A tryptophan on a surface loop is the landmark of this site on a protein tyrosine phosphatase from the Deinococcaceae, with a pair of neighboring tyrosines on another loop close by. The binder is a helical miniprotein of 83 residues.

Target sequence: MKVLTVCLGNICRSPLAEVLVRKAFQDAGIEATVDSAGTGDWHLGELPDPRARKVAADHGIALTHPARQLSAQDFSDFDHILVMDEQNLRTVKKLQPTTSKARVKMIRDFDPLGKGAVPDPYYGTDEDFQVVWTMLERAANGFAASVAEQQTVQL

Starting binder: MEEVRRALREVRRNPNPKTFARLMQELDNYAHAYDHELYFILKKQRDQYFAYIGAPPGSEERRRQERELLRDLERLIRRRLGL

In silico complex, binder last:
Amino acid sequence: MKVLTVCLGNICRSPLAEVLVRKAFQDAGIEATVDSAGTGDWHLGELPDPRARKVAADHGIALTHPARQLSAQDFSDFDHILVMDEQNLRTVKKLQPTTSKARVKMIRDFDPLGKGAVPDPYYGTDEDFQVVWTMLERAANGFAASVAEQQTVQL
Amino acid sequence: MEEVRRALREVRRNPNPKTFARLMQELDNYAHAYDHELYFILKKQRDQYFAYIGAPPGSEERRRQERELLRDLERLIRRRLGL
Repeated sequence: MKVLTVCLGNICRSPLAEVLVRKAFQDAGIEATVDSAGTGDWHLGELPDPRARKVAADHGIALTHPARQLSAQDFSDFDHILVMDEQNLRTVKKLQPTTSKARVKMIRDFDPLGKGAVPDPYYGTDEDFQVVWTMLERAANGFAASVAEQQTVQL
Repeated sequence: MEEVRRALREVRRNPNPKTFARLMQELDNYAHAYDHELYFILKKQRDQYFAYIGAPPGSEERRRQERELLRDLERLIRRRLGL
């Protein structure tokens, strides 16, 4: 199972989504590779936002890899691409080759409290990053549960 | 475009961190959709925004940075978006 989380800049939302999806799969006993990327090129090579790093660190998780841009190879390398908002969704689907079988969905399609976007916290406060963490934690756990259910149904 | 115009109107009526944050976000959204170069030009205004919200509330420095940010954003928006 290979999962890519995607937002605009790959410094706020998708790094948090990456580690929360990885944790959810570990907790469910599902082997997976998880990575993240951005649709834009504005933050390439930067570490995740200090506020994102702080909220993850408060939960014992380090965010360590630099921002990178989504590439055509990602559509071949990953089984699932989870985006943060409708603009991300439109951009990723426009870039997806017709030969790609990667499934592209908004990550909050799996949020038990309701579908929608994960808001971009970039111009917000530390509290906005905590809200994003909570949303992504719910959605990541919901995604892992859906994968586990699919594996069971095929028996 | 209409989202930027509305957000600018809100900043003019009630300049504060929330109204400026909305305008900065709408400018980034516009740049992402329609004007890639604008995103890089906005780097100066992003730096100004964070200097503004980092200044002590009620200080002269905060008021000065607020005025400079609004002035520079209005100029940029007029030249780039025609608003």

At the outset, binder residues H32, H36, Y39 and F40 lie against the target's W42, while M24, Q25, D28, R46, Y49 and F50 gather around the target's Y123. Each round alters the template, meaning the best design so far, and only an improvement replaces it. Every structure and outcome here is a prediction, with no binding measurement behind it.

## Round 1: N29D

N29D, in the binder's second helix, is predicted to diminish binding. The asparagine only grazes the target's Q87, and with aspartate the model cannot place the binder reliably. A negative charge may be unwelcome near the target's D85.

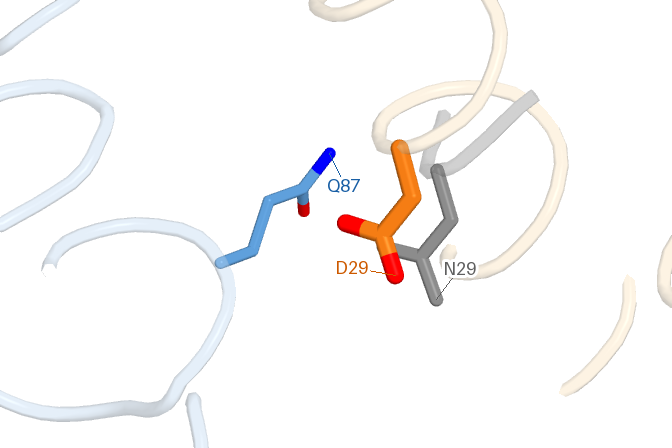
N29D beside target Q87, with the old side chain in gray, the new one in orange and target residues in blue. Only one of the repeated predictions is pictured each time, with dashes for its possible hydrogen bonds; the description keeps to bonds found in a majority of the models.

## Round 2: A21H

A21H, earlier in the same helix, is predicted to destabilize the complex. Alanine just brushes the target's Y123, and the histidine variant has no dependable pose. There may be too little room for a ring.

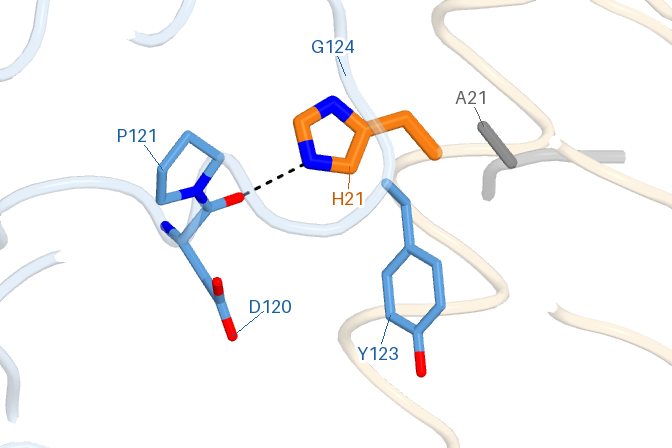
A21H with target D120, P121, Y123 and G124.

## Round 3: A21L

With A21L the binder is less likely to bind, by the model. The slight touch on the target's Y123 again gives way to an uncertain placement. Since a polar ring and a greasy branch both fare poorly, size is the likelier problem.

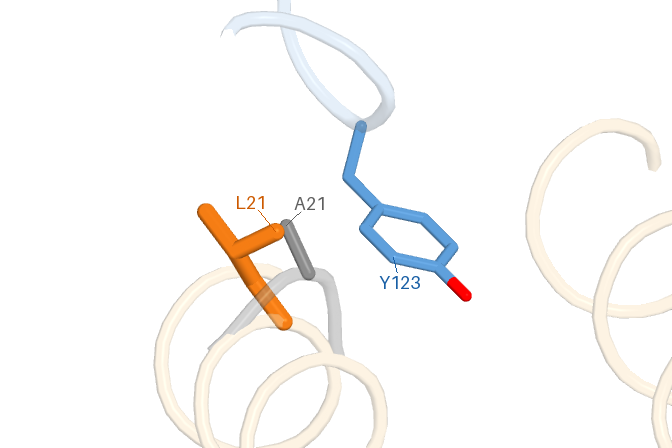
A21L next to target Y123.

## Round 4: D28L

D28L is predicted to diminish binding. From the second helix, the aspartate rests against the target's Y123 and hydrogen-bonds to it. Leucine cannot make that bond, which may be why no convincing complex emerges.

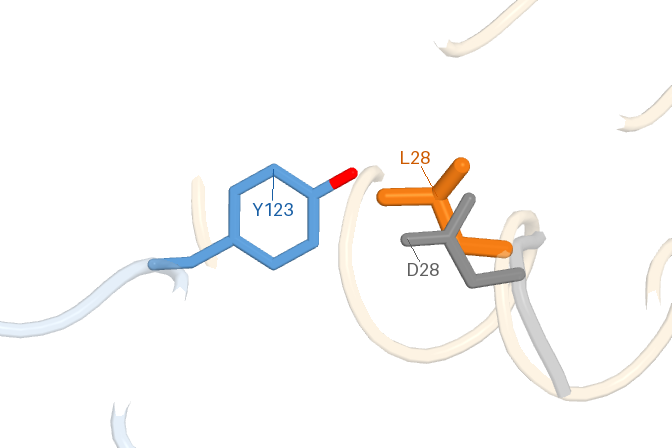
D28L and target Y123, with the variant laid onto the template's pose.

## Round 5: N29Y

N29Y is predicted to boost binding. Where asparagine hardly reached the target's Q87, tyrosine packs against L8 and Q87 and hydrogen-bonds to R13 and D85. A long aromatic side chain with a hydroxyl tip appears to suit a recess that is partly greasy and partly charged. Elsewhere, binder A31 now meets the target's W42, and binder H36 hydrogen-bonds to it. Y29 enters the template.

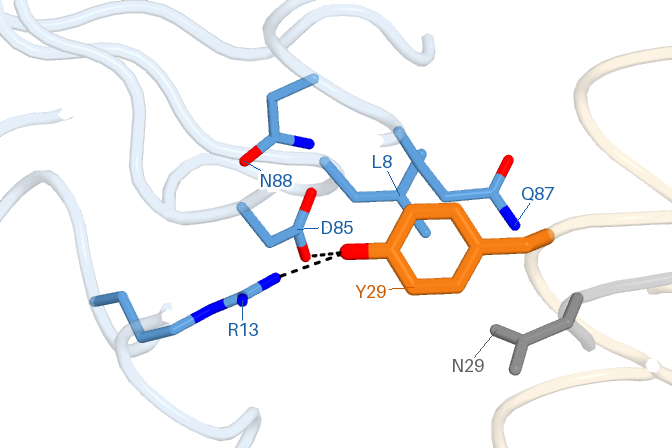
N29Y among target L8, R13, D85, Q87 and N88.

## Round 6: K18R/A21G/H32F

Together, K18R/A21G/H32F are predicted to stabilize the complex. All three lie in the second helix. Position 18 has no persistent target contact with either side chain, and glycine at 21 skims Y123 as alanine did. F32 keeps the histidine's contacts with the target's L8, T39 and W42 and adds G40, while binder Y29 loses its bond to R13 and binder F40 leaves W42.

A less polar ring plausibly fits this patch better, but no substitution can be credited alone. All three are carried forward.

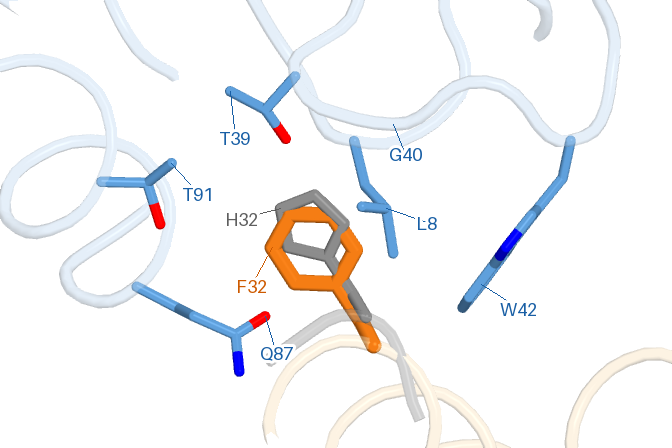
H32F with target L8, T39, G40, W42, Q87 and T91.

## Round 7: G21A/F32H/Y39F

G21A/F32H/Y39F, two reversions plus a change in the third helix, is predicted to destabilize the complex. A21 now rests on the target's Y123, H32 trades its G40 contact for a hydrogen bond to T39, and binder Y29 regains R13. F39 stays against the target's W42 but loses the tyrosine's bond to H43. The added contacts evidently do not compensate, though the cost cannot be assigned to one position.

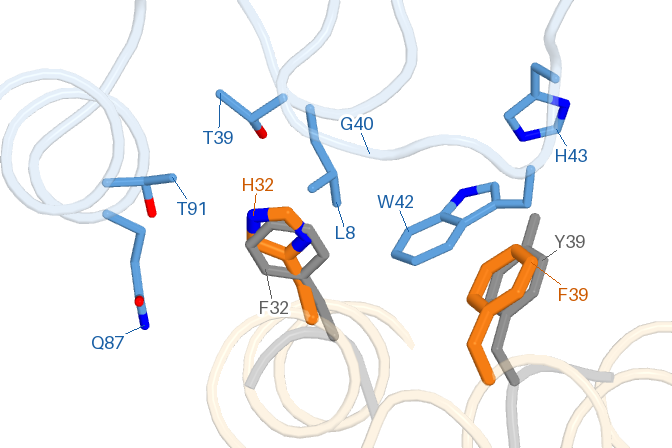
F32H and Y39F with target L8, T39, G40, W42, H43, Q87 and T91.

## Round 8: A31V

A31V is predicted to diminish binding sharply. This second-helix alanine makes only glancing contact with the target's W42, and the valine variant finds no reliable pose. So light a contact hardly explains the drop. Valine's branched side chain is poorly suited to helices and might disturb the binder's own packing.

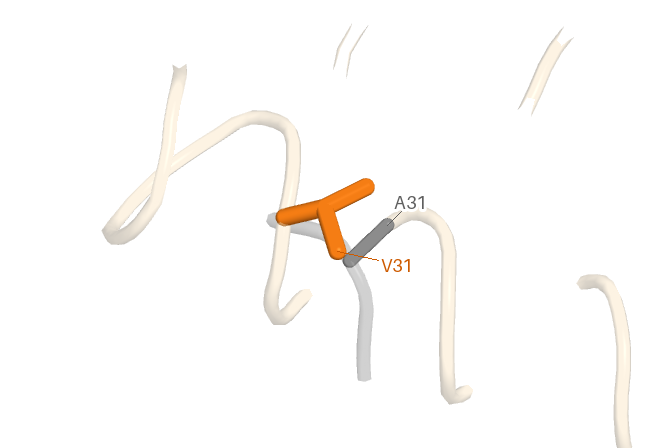
A31V, with no target residue close enough to be drawn.

## Round 9: Y39F

Y39F alone leaves the binder less likely to bind, by the model. The ring still lies on the target's W42, but without the hydroxyl the hydrogen bond to H43 disappears. That bond therefore seems useful, and its loss may account for part of round 7.

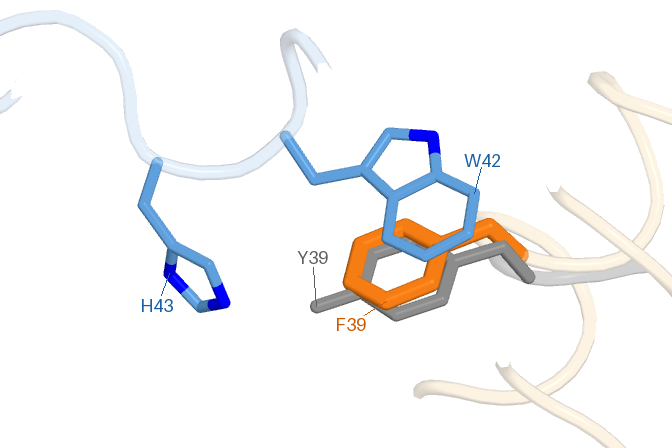
Y39F beside target W42 and H43.

## Round 10: A33E

A33E is predicted to boost binding. Alanine, late in the second helix, has no lasting contact with the target. Glutamate reaches a target helix, where it lies against Q87, hydrogen-bonds to it and forms a salt bridge with R90. Its length and negative charge appear to complement this polar edge, and E33 joins the template.

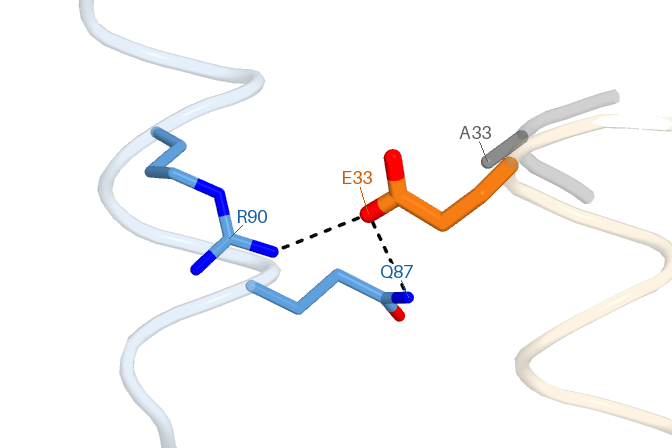
A33E facing target Q87 and R90.

## Round 11: F32W

F32W is predicted to destabilize the complex. In the template, phenylalanine touches the target's L8, T39, G40, W42 and T91. Tryptophan keeps L8, T39 and G40 but loses W42 and T91, although binder Y29 picks up a hydrogen bond to D120. The larger ring probably cannot settle into the same space.

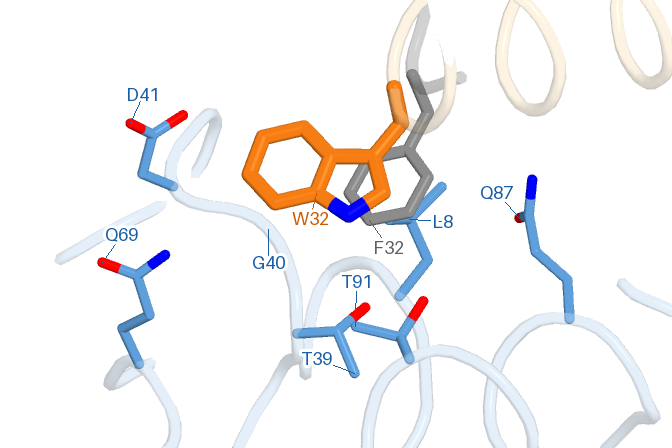
F32W with target L8, T39, G40, D41, Q69, Q87 and T91.

## Round 12: M24T

By the model, M24T makes binding less likely. Both side chains pack from the second helix onto the target's Y123, and binder Y29 again gains a bond to D120, so the contacts offer no clear explanation. Flexible methionine may cover the ring better than short, branched threonine.

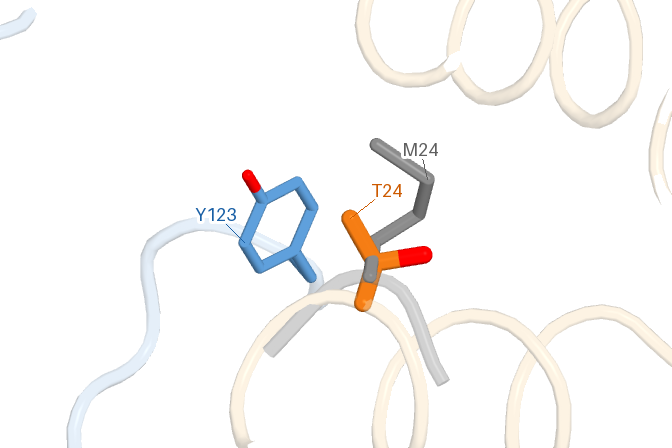
M24T against target Y123.

## Round 13: Q25H/D28L/E33M

Q25H/D28L/E33M is predicted to destabilize the complex severely. In the template, Q25 hydrogen-bonds to the backbone of target D120 and leans on Y123, D28 touches W42 and bonds to Y123, and E33 engages Q87 and R90. With all three replaced, the model settles on no trustworthy arrangement. Stripping polar anchors along the second helix is a plausible cause, though only D28L has been shown to be unfavorable alone.

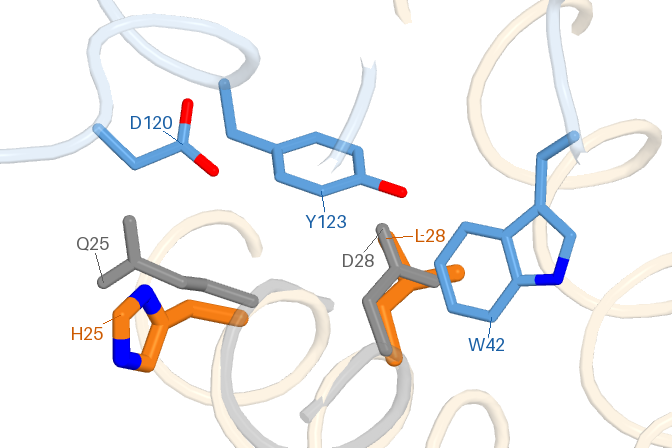
Q25H and D28L with target W42, D120 and Y123, the variant laid onto the template's pose.

## Round 14: A31G/H36E/F50L

With A31G/H36E/F50L the binder is far less likely to bind, by the model. Beforehand, A31 grazes the target's W42, while in the third helix H36 hydrogen-bonds to D41 and W42 and F50 packs against Y122 and Y123. The variant cannot be positioned with confidence. Glycine may loosen the helix, glutamate may repel D41, and leucine offers the tyrosines no aromatic face, but these effects cannot be separated.

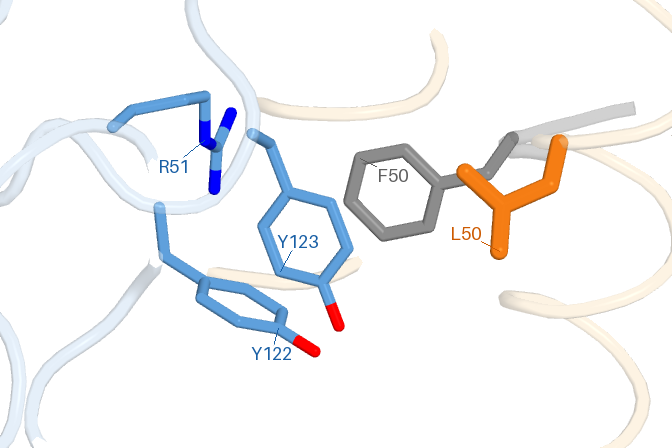
F50L with target R51, Y122 and Y123, the variant laid onto the template's pose.

## Round 15: Y49H

Y49H, in the third helix, is predicted to stabilize the complex. Histidine, like tyrosine, packs on the target's Y123 and hydrogen-bonds to its backbone, so the contacts do not explain the gain. The shorter ring may make that bond with easier geometry. The template takes on H49.

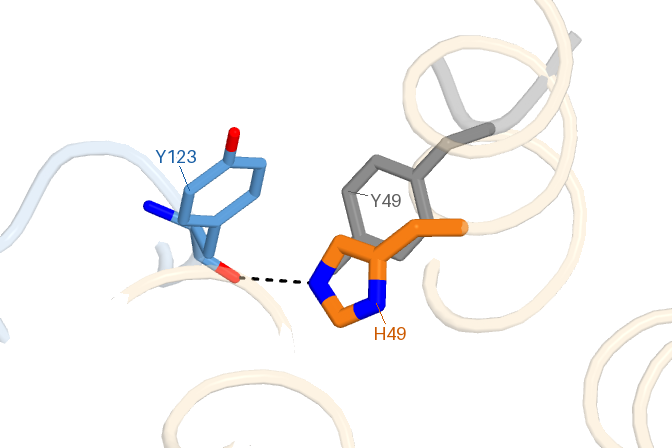
Y49H alongside target Y123.

## Round 16: Y29M

Y29M is predicted to diminish binding greatly. The tyrosine packs against the target's L8, D85 and Q87 and hydrogen-bonds to R13, D85 and N88, whereas methionine keeps only the Q87 contact. Taken with asparagine and aspartate, this suggests that the position needs both bulk and a polar tip.

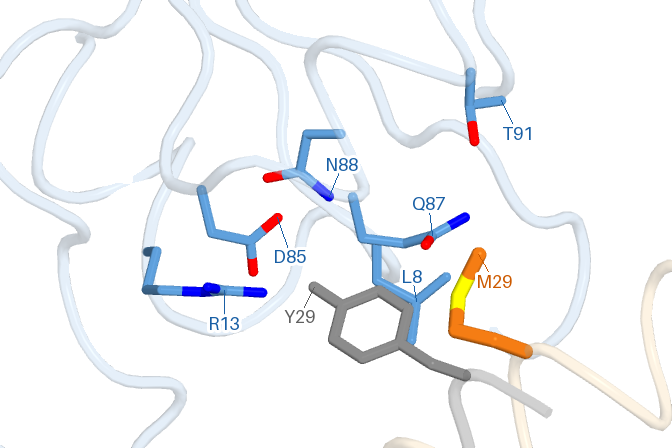
Y29M among target L8, R13, D85, Q87, N88 and T91.

## Round 17: F40T

F40T leaves predicted binding essentially unchanged. The third-helix phenylalanine, by now back against the target's W42, gives way to a threonine with no regular target contact. That packing appears dispensable, but with nothing gained the template keeps F40.

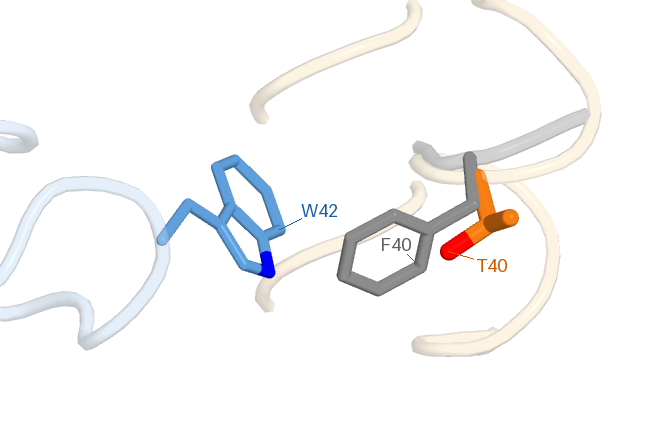
F40T near target W42.

## What the target wants

The best design comes from round 15 and carries K18R/A21G/N29Y/H32F/A33E/Y49H. It has a confidently modelled interface and is predicted to bind far better than the starting design.

Final binder: MEEVRRALREVRRNPNPRTFGRLMQELDYYAFEYDHELYFILKKQRDQHFAYIGAPPGSEERRRQERELLRDLERLIRRRLGL

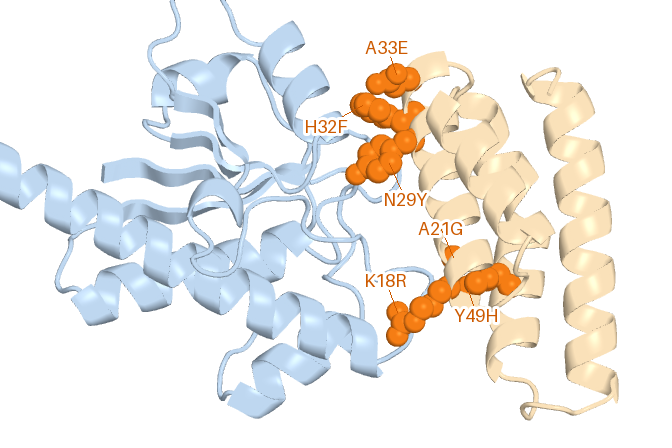
The final complex, with the target in pale blue, the binder in pale orange and side chains that differ from the start as orange spheres.

The predictions favor tyrosine at binder position 29, reaching past the target's L8 to bond with R13, D85 and N88. Around the target's W42 they favor phenylalanine at 32, alanine at 31 and tyrosine at 39, whose hydroxyl reaches H43, while position 40 seems less demanding. Glutamate at 33 suits the target's Q87 and R90, although only its Q87 hydrogen bond persists in the final model.

Around the target's Y123, the predictions favor methionine at binder position 24, a hydrogen-bonding aspartate at 28 and histidine at 49. Binder Q25 and F50 also contact this loop, and R18 ends up in a salt bridge with the target's D128, but none of these is tested alone.

The predictions argue against bulk at 21, valine at 31, tryptophan at 32 and threonine at 24. They also argue against aspartate at 29, and against replacing the hydrogen-bonding side chains at 28, 29 or 39 with nonpolar ones.